User: The target is a HigA2-like helix-turn-helix domain-containing protein from Oceanospirillaceae.

Target sequence: MHFTSEPEDPGHAQYKVFSPMDLTAKAKLSVRWMKAISFAAAIRQQELSVQTMEILSVVTRLGSGTIGELVSNFSNIQVDILIGLIVRISAASTIRLDLTDNSISYSTRWEKYEPKTKVE

Starting minibinder: QRRRRARVTSILPAPFPPGYTGTEPPRFLVYDEDTGEYEILSTLEILEDYADELLKQYRKYKDLDPDDNFFN

This is the structural model for those sequences.
């Protein structure tokens, strides 16, 4: 029995795991992440390795901050490219971005992802 | 990029697990209409193989985020 995909239901909203009324904080969080990820998708064909290493250097030095603070270190790089790279770095688990309450913006907080310290 | 699905009909964010704090990128459900199957991909995998489709899907969802104030 196919519970997650029923293609013979024309005109009926697909029985996705969530209905439109499931727009909770977590559904909004998913949309916020899709916006953030779209910045990385926009630069997908650009490697930008030098710029990535420069951002990582600032991340390592600061440890945490806001996107606005990160961006202010790079007046000669287009902001859209910087945001895409920051999101790409987050996708690689080097930093965390906090989109819990708001869409990605200059006020979005980031922190360097600490490698596992499983010794607890 | 040698890996391509025959057809991608939808890309949806996967549900976040309980206890998720909102600081890591989501995983995605990619539905293959030809087989009726779906797979779960990381954000990196989506960016590698499905970036254009994700941009299309974002346009369907962008009006659901009333806090959008990053640029303009």
């Amino acid at each position: 029995m196919h519970f997650t995909s029923e293609p013979e239901d024309p005109g009926h909203a697909q029985y996705k795991v969530f209905s439109p009324m499931d727009l909770t904080a977590k559904a909004k969080l998913s949309v916020r992440w899709m916006k953030a990820i779209s910045f990385a998708a926009a630069i997908r064909q650009q490697e930008l390795s030098v710029q990535t290493m420069e951002i990582l250097s600032v991340v390592t030095r600061l440890g945490s901050g806001t996107i606005g603070e990160l961006v202010s270190n790079f007046s000669n790089i287009q902001v859209d490219i910087l945001i895409g790279l920051i999101v790409r770095i987050s996708a690689a688990s080097t930093i965390r971005l906090d989109l819990t309450d708001n869409s990605i913006s200059y006020s979005t907080r980031w922190e360097k992802y600490e490698p596992k310290t499983k010794v607890e | 990029q040698r890996r391509r699905r025959a057809r991608v009909t939808s890309i949806l964010p996967a549900p976040f697990p309980p206890g998720y704090t909102g600081t890591e990128p989501p995983r995605f459900l990619v539905y293959d209409e030809d087989t009726g199957e779906y797979e779960i991909l990381s954000t990196l995998e989506i960016l590698e193989d499905y970036a254009d489709e994700l941009l299309k899907q974002y346009r369907k969802y962008k009006d659901l985020d009333p806090d959008d104030n990053f640029f303009n």

Reply: Every structure and binding effect here is a model's prediction, with no experiment behind it.

User: In the first trial, is I11L+T23A+L44Q likely to harm binding?

Reply: No, it is likely neutral, so the start remains the running best. Binder loop residue 23 loses target Asp98 but keeps Arg96 and its backbone hydrogen bond with Leu97, which needs no particular side chain. Binder Gln44 meets target Ala91 as leucine does, and position 11 makes no lasting contact either way. The pose shifts, adding hydrogen bonds to target Trp33 and Arg96 without net benefit.

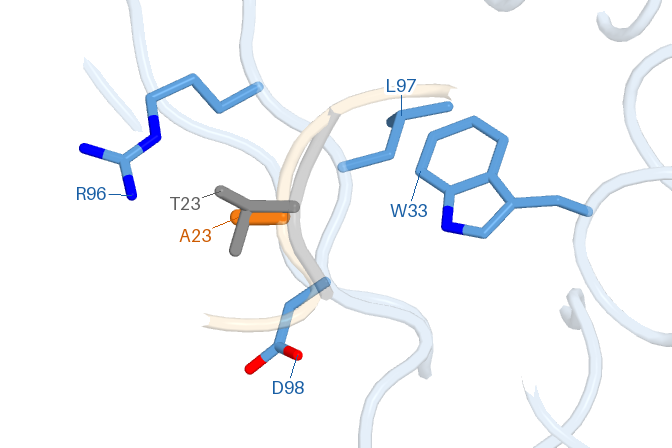
T23A near target Trp33, Arg96, Leu97 and Asp98, with the old side chain gray, the new one orange and target residues blue. In every panel, a dashed line is a polar contact in that particular model; the description keeps to bonds found in a majority of the models.

User: What's the verdict on G22P+A51S+L54F?

Reply: Favourable: predicted binding improves greatly, making this the running best. In the binder's helix, Phe54 keeps leucine's contacts with target Ile37 and Ser38 and adds Met34, while Ser51 retains Ala41 and Arg44. Binder Pro22 rests on target Leu29, which glycine only grazes. A broader hydrophobic face and a stiffer loop may both help, but the pose shifts and the credit cannot be divided.

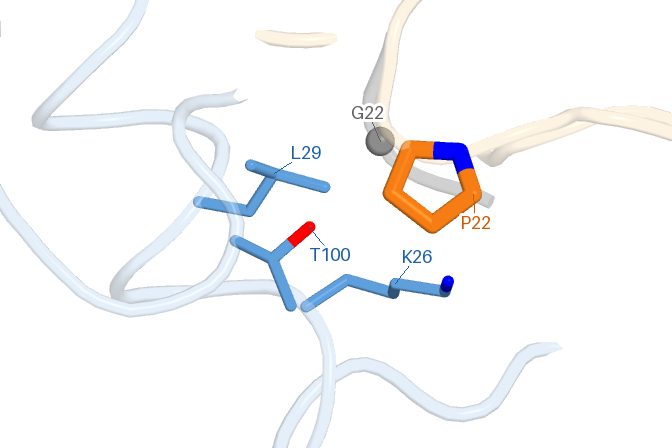
G22P near target Lys26, Leu29 and Thr100.

User: Does F54H+Y58Q+N69E make the binder–target association less stable?

Reply: Yes, much less stable in the prediction, with no reliable pose. In the running best, binder Phe54 and Tyr58 together cover target Met34, Lys35, Ile37 and Ser38, while loop residue Asn69 hardly reaches Lys35. Smaller, more polar replacements for both rings probably cover this partly hydrophobic helix face poorly.

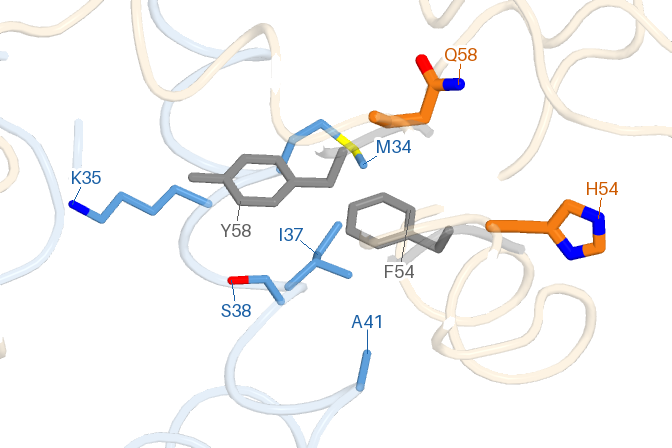
F54H and Y58Q near target Met34, Lys35, Ile37 and Ser38.

User: Is F28S+D52A+F70W predicted to improve on the running best?

Reply: No, it is a large predicted step backward. Binder Ser28 gives up the strand's packing on target Met34 and Ile37, and binder Ala52 cannot keep the salt bridge to target Arg44. In the binder's tail, Trp70 holds target Phe39 and gains Lys35 but leaves Ile83, Ile104 and Ser105, perhaps because it is too bulky. Any of these losses could matter.

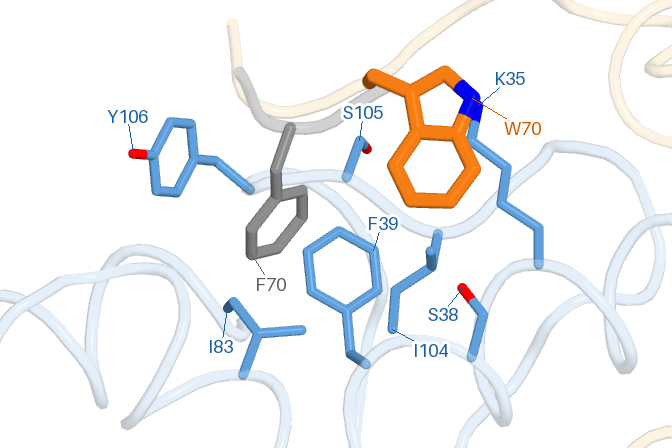
F70W near target Lys35, Phe39, Ile83, Ile104 and Ser105.

User: How does E24F+D65Q affect recognition of the target?

Reply: Predicted recognition is essentially the same, and neither substitution is kept. Both binder loop positions go from marginal to steady contact: Phe24 lies against target Arg96 and Tyr113, and Gln65 against Val31. The contacts don't explain why this brings no gain.

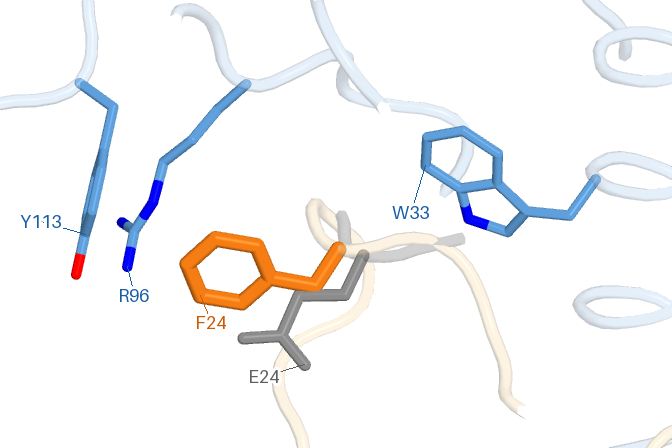
E24F near target Trp33, Arg96 and Tyr113.

User: Sort S51G+F54L into a bin: stronger binder, weaker binder or no change.

Reply: A much weaker binder, by prediction, with no trustworthy pose. Binder Ser51 normally sits against target Ala41 and Arg44, and Phe54 against Met34, Ile37 and Ser38. The starting design docks with Leu54, so leucine alone is an incomplete explanation. Glycine may loosen the helix just as the ring is lost.

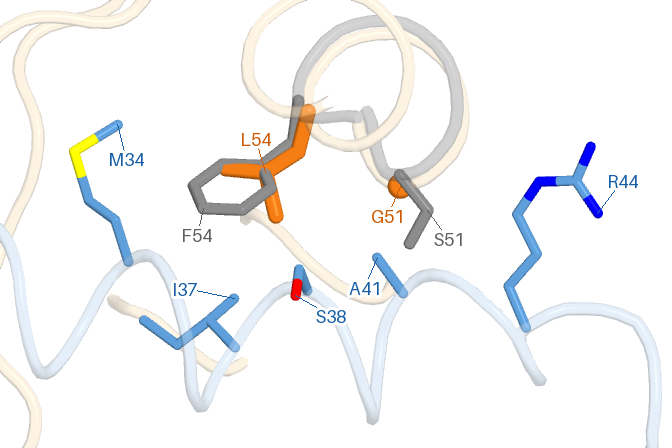
F54L and S51G, laid onto the earlier design's pose, near target Met34, Ile37, Ser38, Ala41 and Arg44.

User: Is P22L+L44I+F54V+F70R likely to be harmful?

Reply: Yes, likely very harmful. Binder Arg70 abandons the patch of target Phe39, Ile83, Ile104 and Ser105, a largely hydrophobic site ill suited to a charge. Binder Val54 touches the same residues as phenylalanine, though with less surface to offer. Binder Ile44 stays on target Ala91 and Leu22 adds target Thr100, but neighbouring binder Thr23 loses its packing on target Arg96 and Leu97.

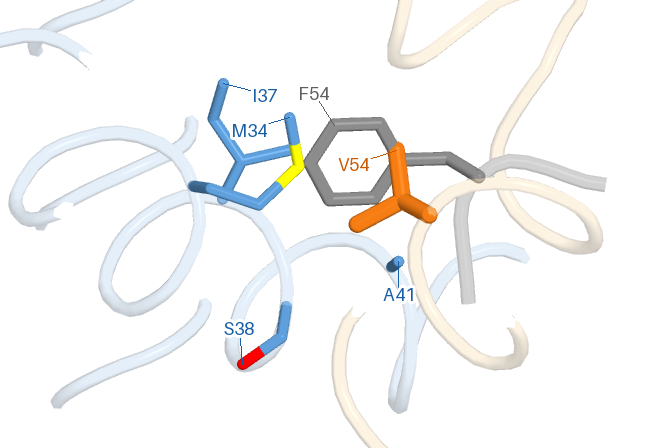
F54V near target Met34, Ile37, Ser38 and Ala41.

User: What's the verdict on E24L+F28Y+L47M?

Reply: Unfavourable, with far weaker predicted binding and no dependable placement. In the running best, binder Leu47 nestles against target Ile37, Ala40 and Ala41, Phe28 lies on Met34 and Ile37, and Glu24 only brushes Trp33. A longer methionine or an added hydroxyl might disturb the fit around target Ile37, though the cause is uncertain.

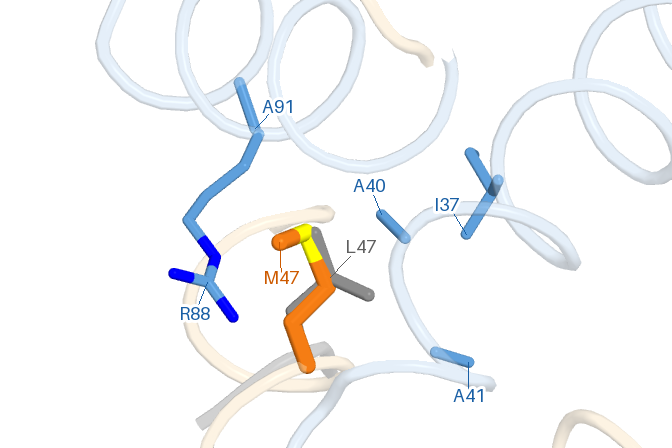
L47M, laid onto the earlier design's pose, near target Ile37, Ala40 and Ala41.

User: Does F16W+S51W+F54N+F71M destabilise the association?

Reply: Yes, the modelled association becomes far less stable. Binder Trp51 loses target Ala41, plausibly because it is too large for that spot, and polar Asn54 loses Ser38. Binder Met71 gives up firm packing on target Phe39 and Val79. Binder Trp16 adds target Leu29 to Lys26, but the pose shifts and binder Thr23 loses its backbone bond with target Leu97.

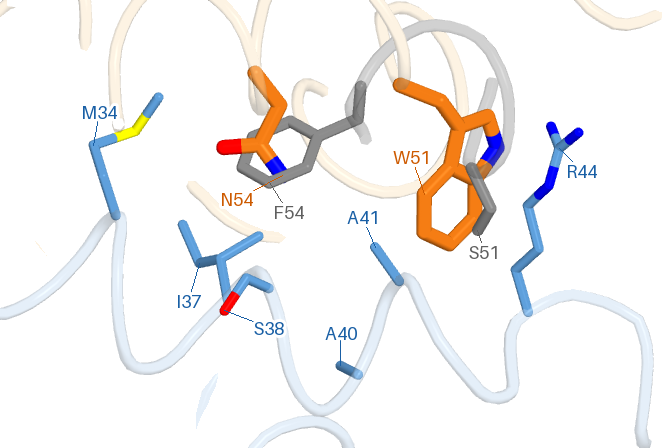
F54N and S51W near target Met34, Ile37, Ser38, Ala41 and Arg44.

User: Would Y58Q+L64I+F71V be an improvement on the running best?

Reply: No, it is predicted to fall far behind. Binder Gln58 keeps target Met34 but loses Lys35 and Ser38, and the short Val71 comes away from Phe39 and Val79. Binder position 64 has no stable contact before or after. The pose moves, suggesting that one or both aromatic rings help hold it.

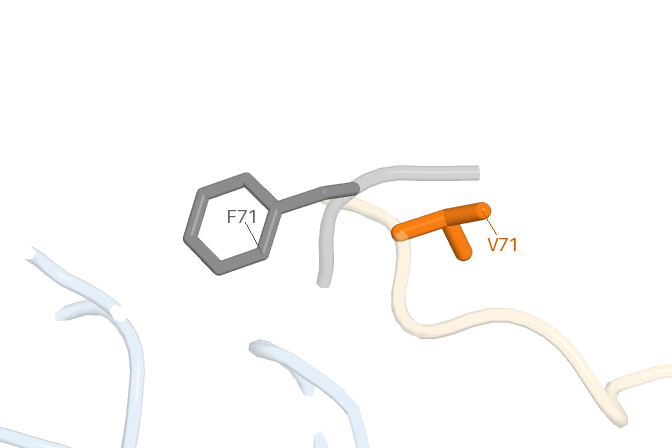
F71V, with the old binder laid onto the new pose and no target residue close enough to draw.

User: What does P25K+L44V do to recognition?

Reply: Recognition is predicted to suffer. Binder Lys25 keeps target Trp33 and adds a hydrogen bond to the backbone of Ser90, while binder Val44 stays on target Ala91. However, binder Thr23 loses its backbone bond with target Leu97. Proline's rigidity may help hold the loop in position for that pairing.

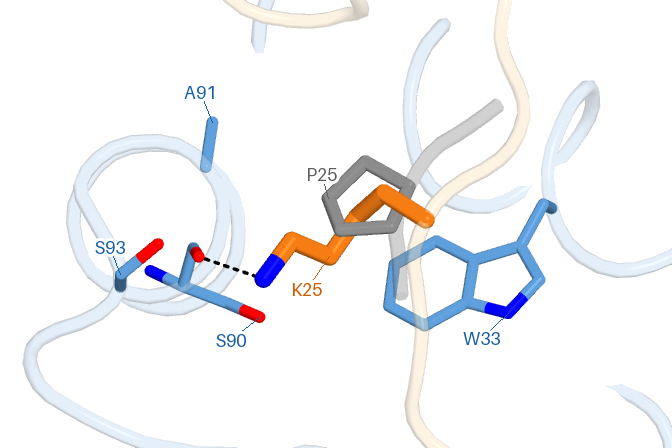
P25K near target Trp33, Ser90 and Ala91.

User: Is T21S+T43A+E48D+K56E stronger, weaker or unchanged?

Reply: A stronger binder in the prediction, and all four substitutions enter the running best. Binder positions 21, 48 and 56 make no persistent target contact, and Ala43 withdraws from target Ile37 and Ala91. Binder Pro26 also loses target Ile37, while the backbone of binder Glu24 gains a hydrogen bond to target Trp33. The loop may settle better, but the contacts explain little of the gain.

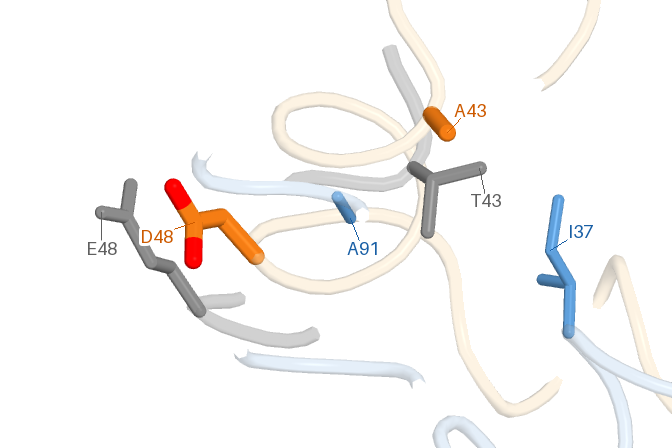
T43A and E48D near target Ile37 and Ala91.

User: Is E33I+A43L+L47T likely to hurt binding?

Reply: Yes, likely severely, and no credible pose emerges. Threonine is shorter and more polar than binder Leu47, so it probably fills the site at target Ile37, Ala40 and Ala41 poorly. Binder Leu43 also adds bulk near target Ile37 and Ala91. Binder Glu33 has no steady contact to lose.

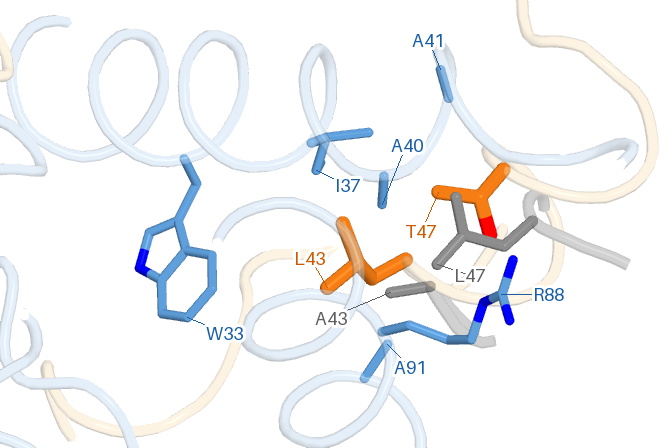
L47T and A43L near target Ile37, Ala40, Ala41 and Ala91.

User: And the verdict on L47M+Y58N?

Reply: Unfavourable: predicted binding is far weaker, again without a reliable pose. Asparagine is probably too short to replace binder Tyr58 across target Met34, Lys35 and Ser38. Methionine keeps binder position 47 hydrophobic but lacks leucine's branched shape against target Ile37, Ala40 and Ala41. Either substitution could be responsible.

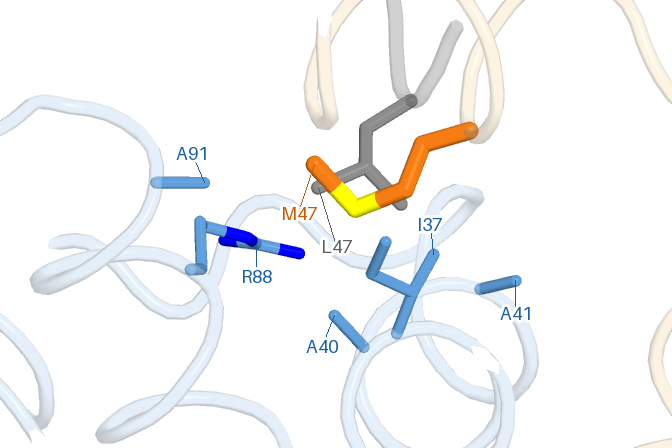
L47M near target Ile37, Ala40 and Ala41.

User: Does F16W+Q57S make the association less stable?

Reply: No, it is predicted to become more stable, and this is now the running best. Binder Phe16 lies on target Leu29 and Ser30, whereas Trp16 packs on Lys26, Leu29 and Trp33 and hydrogen-bonds to Ser30 and the Lys26 backbone. Its larger ring system and NH donor seem suited to this mixed surface. Binder position 57 stays off the target, so Trp16 is the likelier contributor, though it is not isolated. Its earlier appearance in a much weaker variant may reflect the accompanying substitutions.

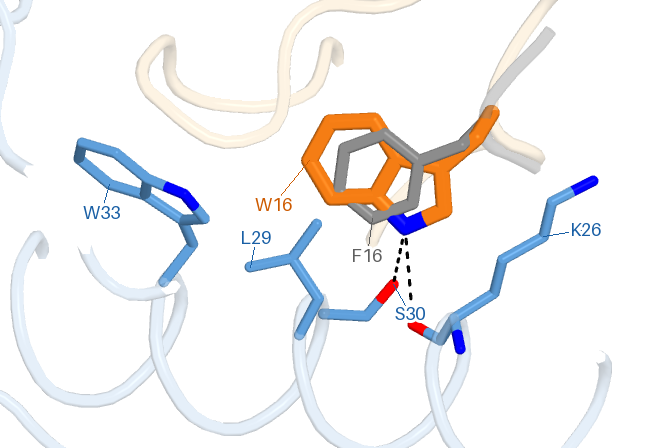
F16W near target Lys26, Leu29, Ser30 and Trp33.

User: Is T23L+P25M+L47I+Y58V expected to beat the running best?

Reply: No, a large step backward is expected. Binder Ile47 loses target Ala41, and Val58 loses Lys35. Binder Met25 spreads from target Trp33 onto Ile37, Val87, Ser90 and Ala91, but the loop's backbone bonds from binder positions 22 and 24 to target Trp33, and from 23 to Leu97, disappear. The extra hydrophobic contact apparently cannot compensate.

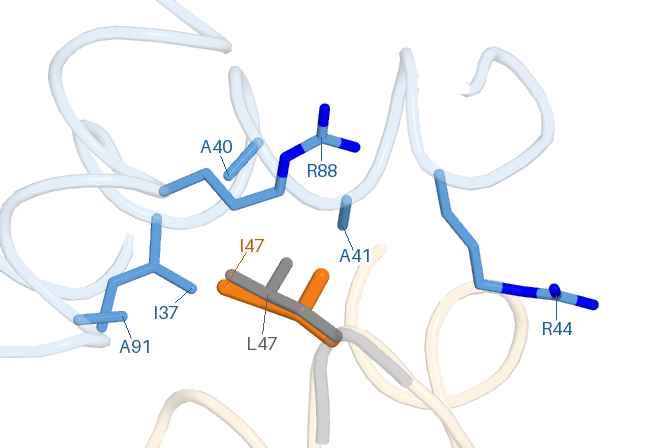
L47I near target Ile37, Ala40 and Ala41.

User: How does P13W+E24Y affect recognition?

Reply: Modelled recognition suffers. In the binder's strand, Trp13 adds target Ala27 and Val31 to Ser30 and Met34, but may crowd its neighbours: binder Trp16 loses its bond to the target Lys26 backbone, and Tyr20 leaves Lys26 and Leu29. Binder Tyr24 trades a salt bridge with target Arg96 for packing on Arg96 and Tyr113. Phenylalanine there was part of a neutral trial, which tentatively points to Trp13, although the salt bridge was absent then.

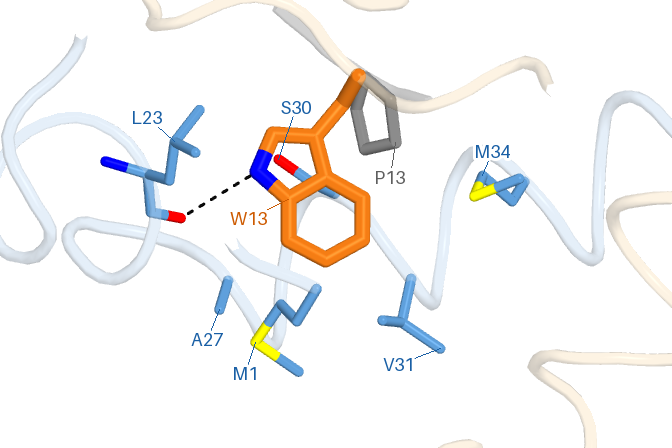
P13W, with the old binder laid onto the new pose, near target Ala27, Ser30, Val31 and Met34.

User: Which bin fits E24Q+L47K+D67K: stronger, weaker or no change?

Reply: Much weaker, as predicted, with no convincing pose. Binder Lys47 would put a charge against nonpolar target Ile37, Ala40 and Ala41. Binder Gln24 cannot form the salt bridge with target Arg96, and binder Lys67 brings positive charge to a loop whose backbone bonds to target Lys35. All three could contribute.

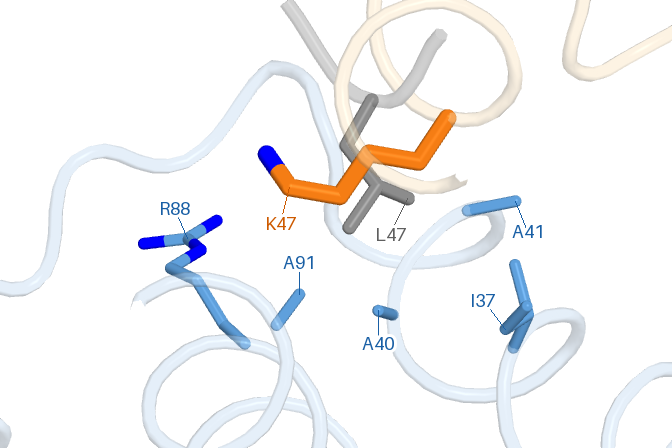
L47K near target Ile37, Ala40 and Ala41.

User: Which design is best overall, and what does this target want?

Reply: The best carries G22P+A51S+L54F, T21S+T43A+E48D+K56E and F16W+Q57S. It is predicted to bind far better than the start, with a confidently modelled interface.

Final sequence: QRRRRARVTSILPAPWPPGYSPTEPPRFLVYDEDTGEYEILSALEILDDYSDEFLESYRKYKDLDPDDNFFN

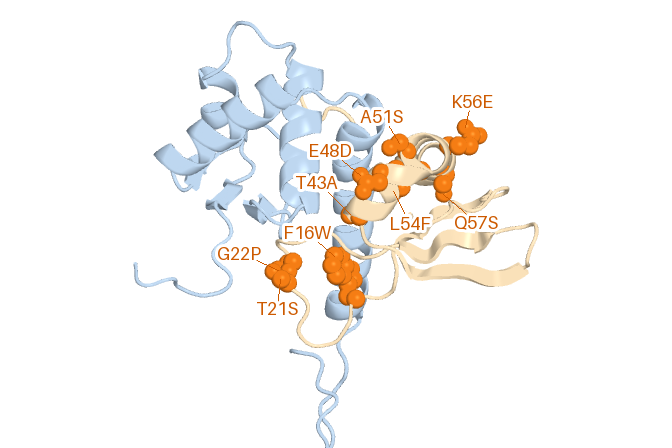
The final complex, with the target pale blue, the binder pale orange and side chains that differ from the start as orange spheres.

The predictions favor hydrophobic cover along the target helix from Met34 to Ala41: binder Leu47 on Ile37, Ala40 and Ala41, aromatic Phe54 and Tyr58 around Met34 and Ser38, and a small residue such as serine at binder position 51. Every variant replacing Leu47, Phe54 or Tyr58 fares far worse, though always alongside other substitutions.

On one flank, they favor binder Trp16 against target Lys26, Leu29, Ser30 and Trp33, and a loop with Pro22 and Pro25 that keeps its backbone bonds to target Trp33 and Leu97. On the other, binder Phe70 and Phe71 cover the hydrophobic patch around target Phe39 and Ile83.

They argue against charged or polar replacements at these hydrophobic sites, shrinking the aromatic rings, glycine or great bulk at binder position 51, and gaining contacts at the expense of the loop's hydrogen bonds.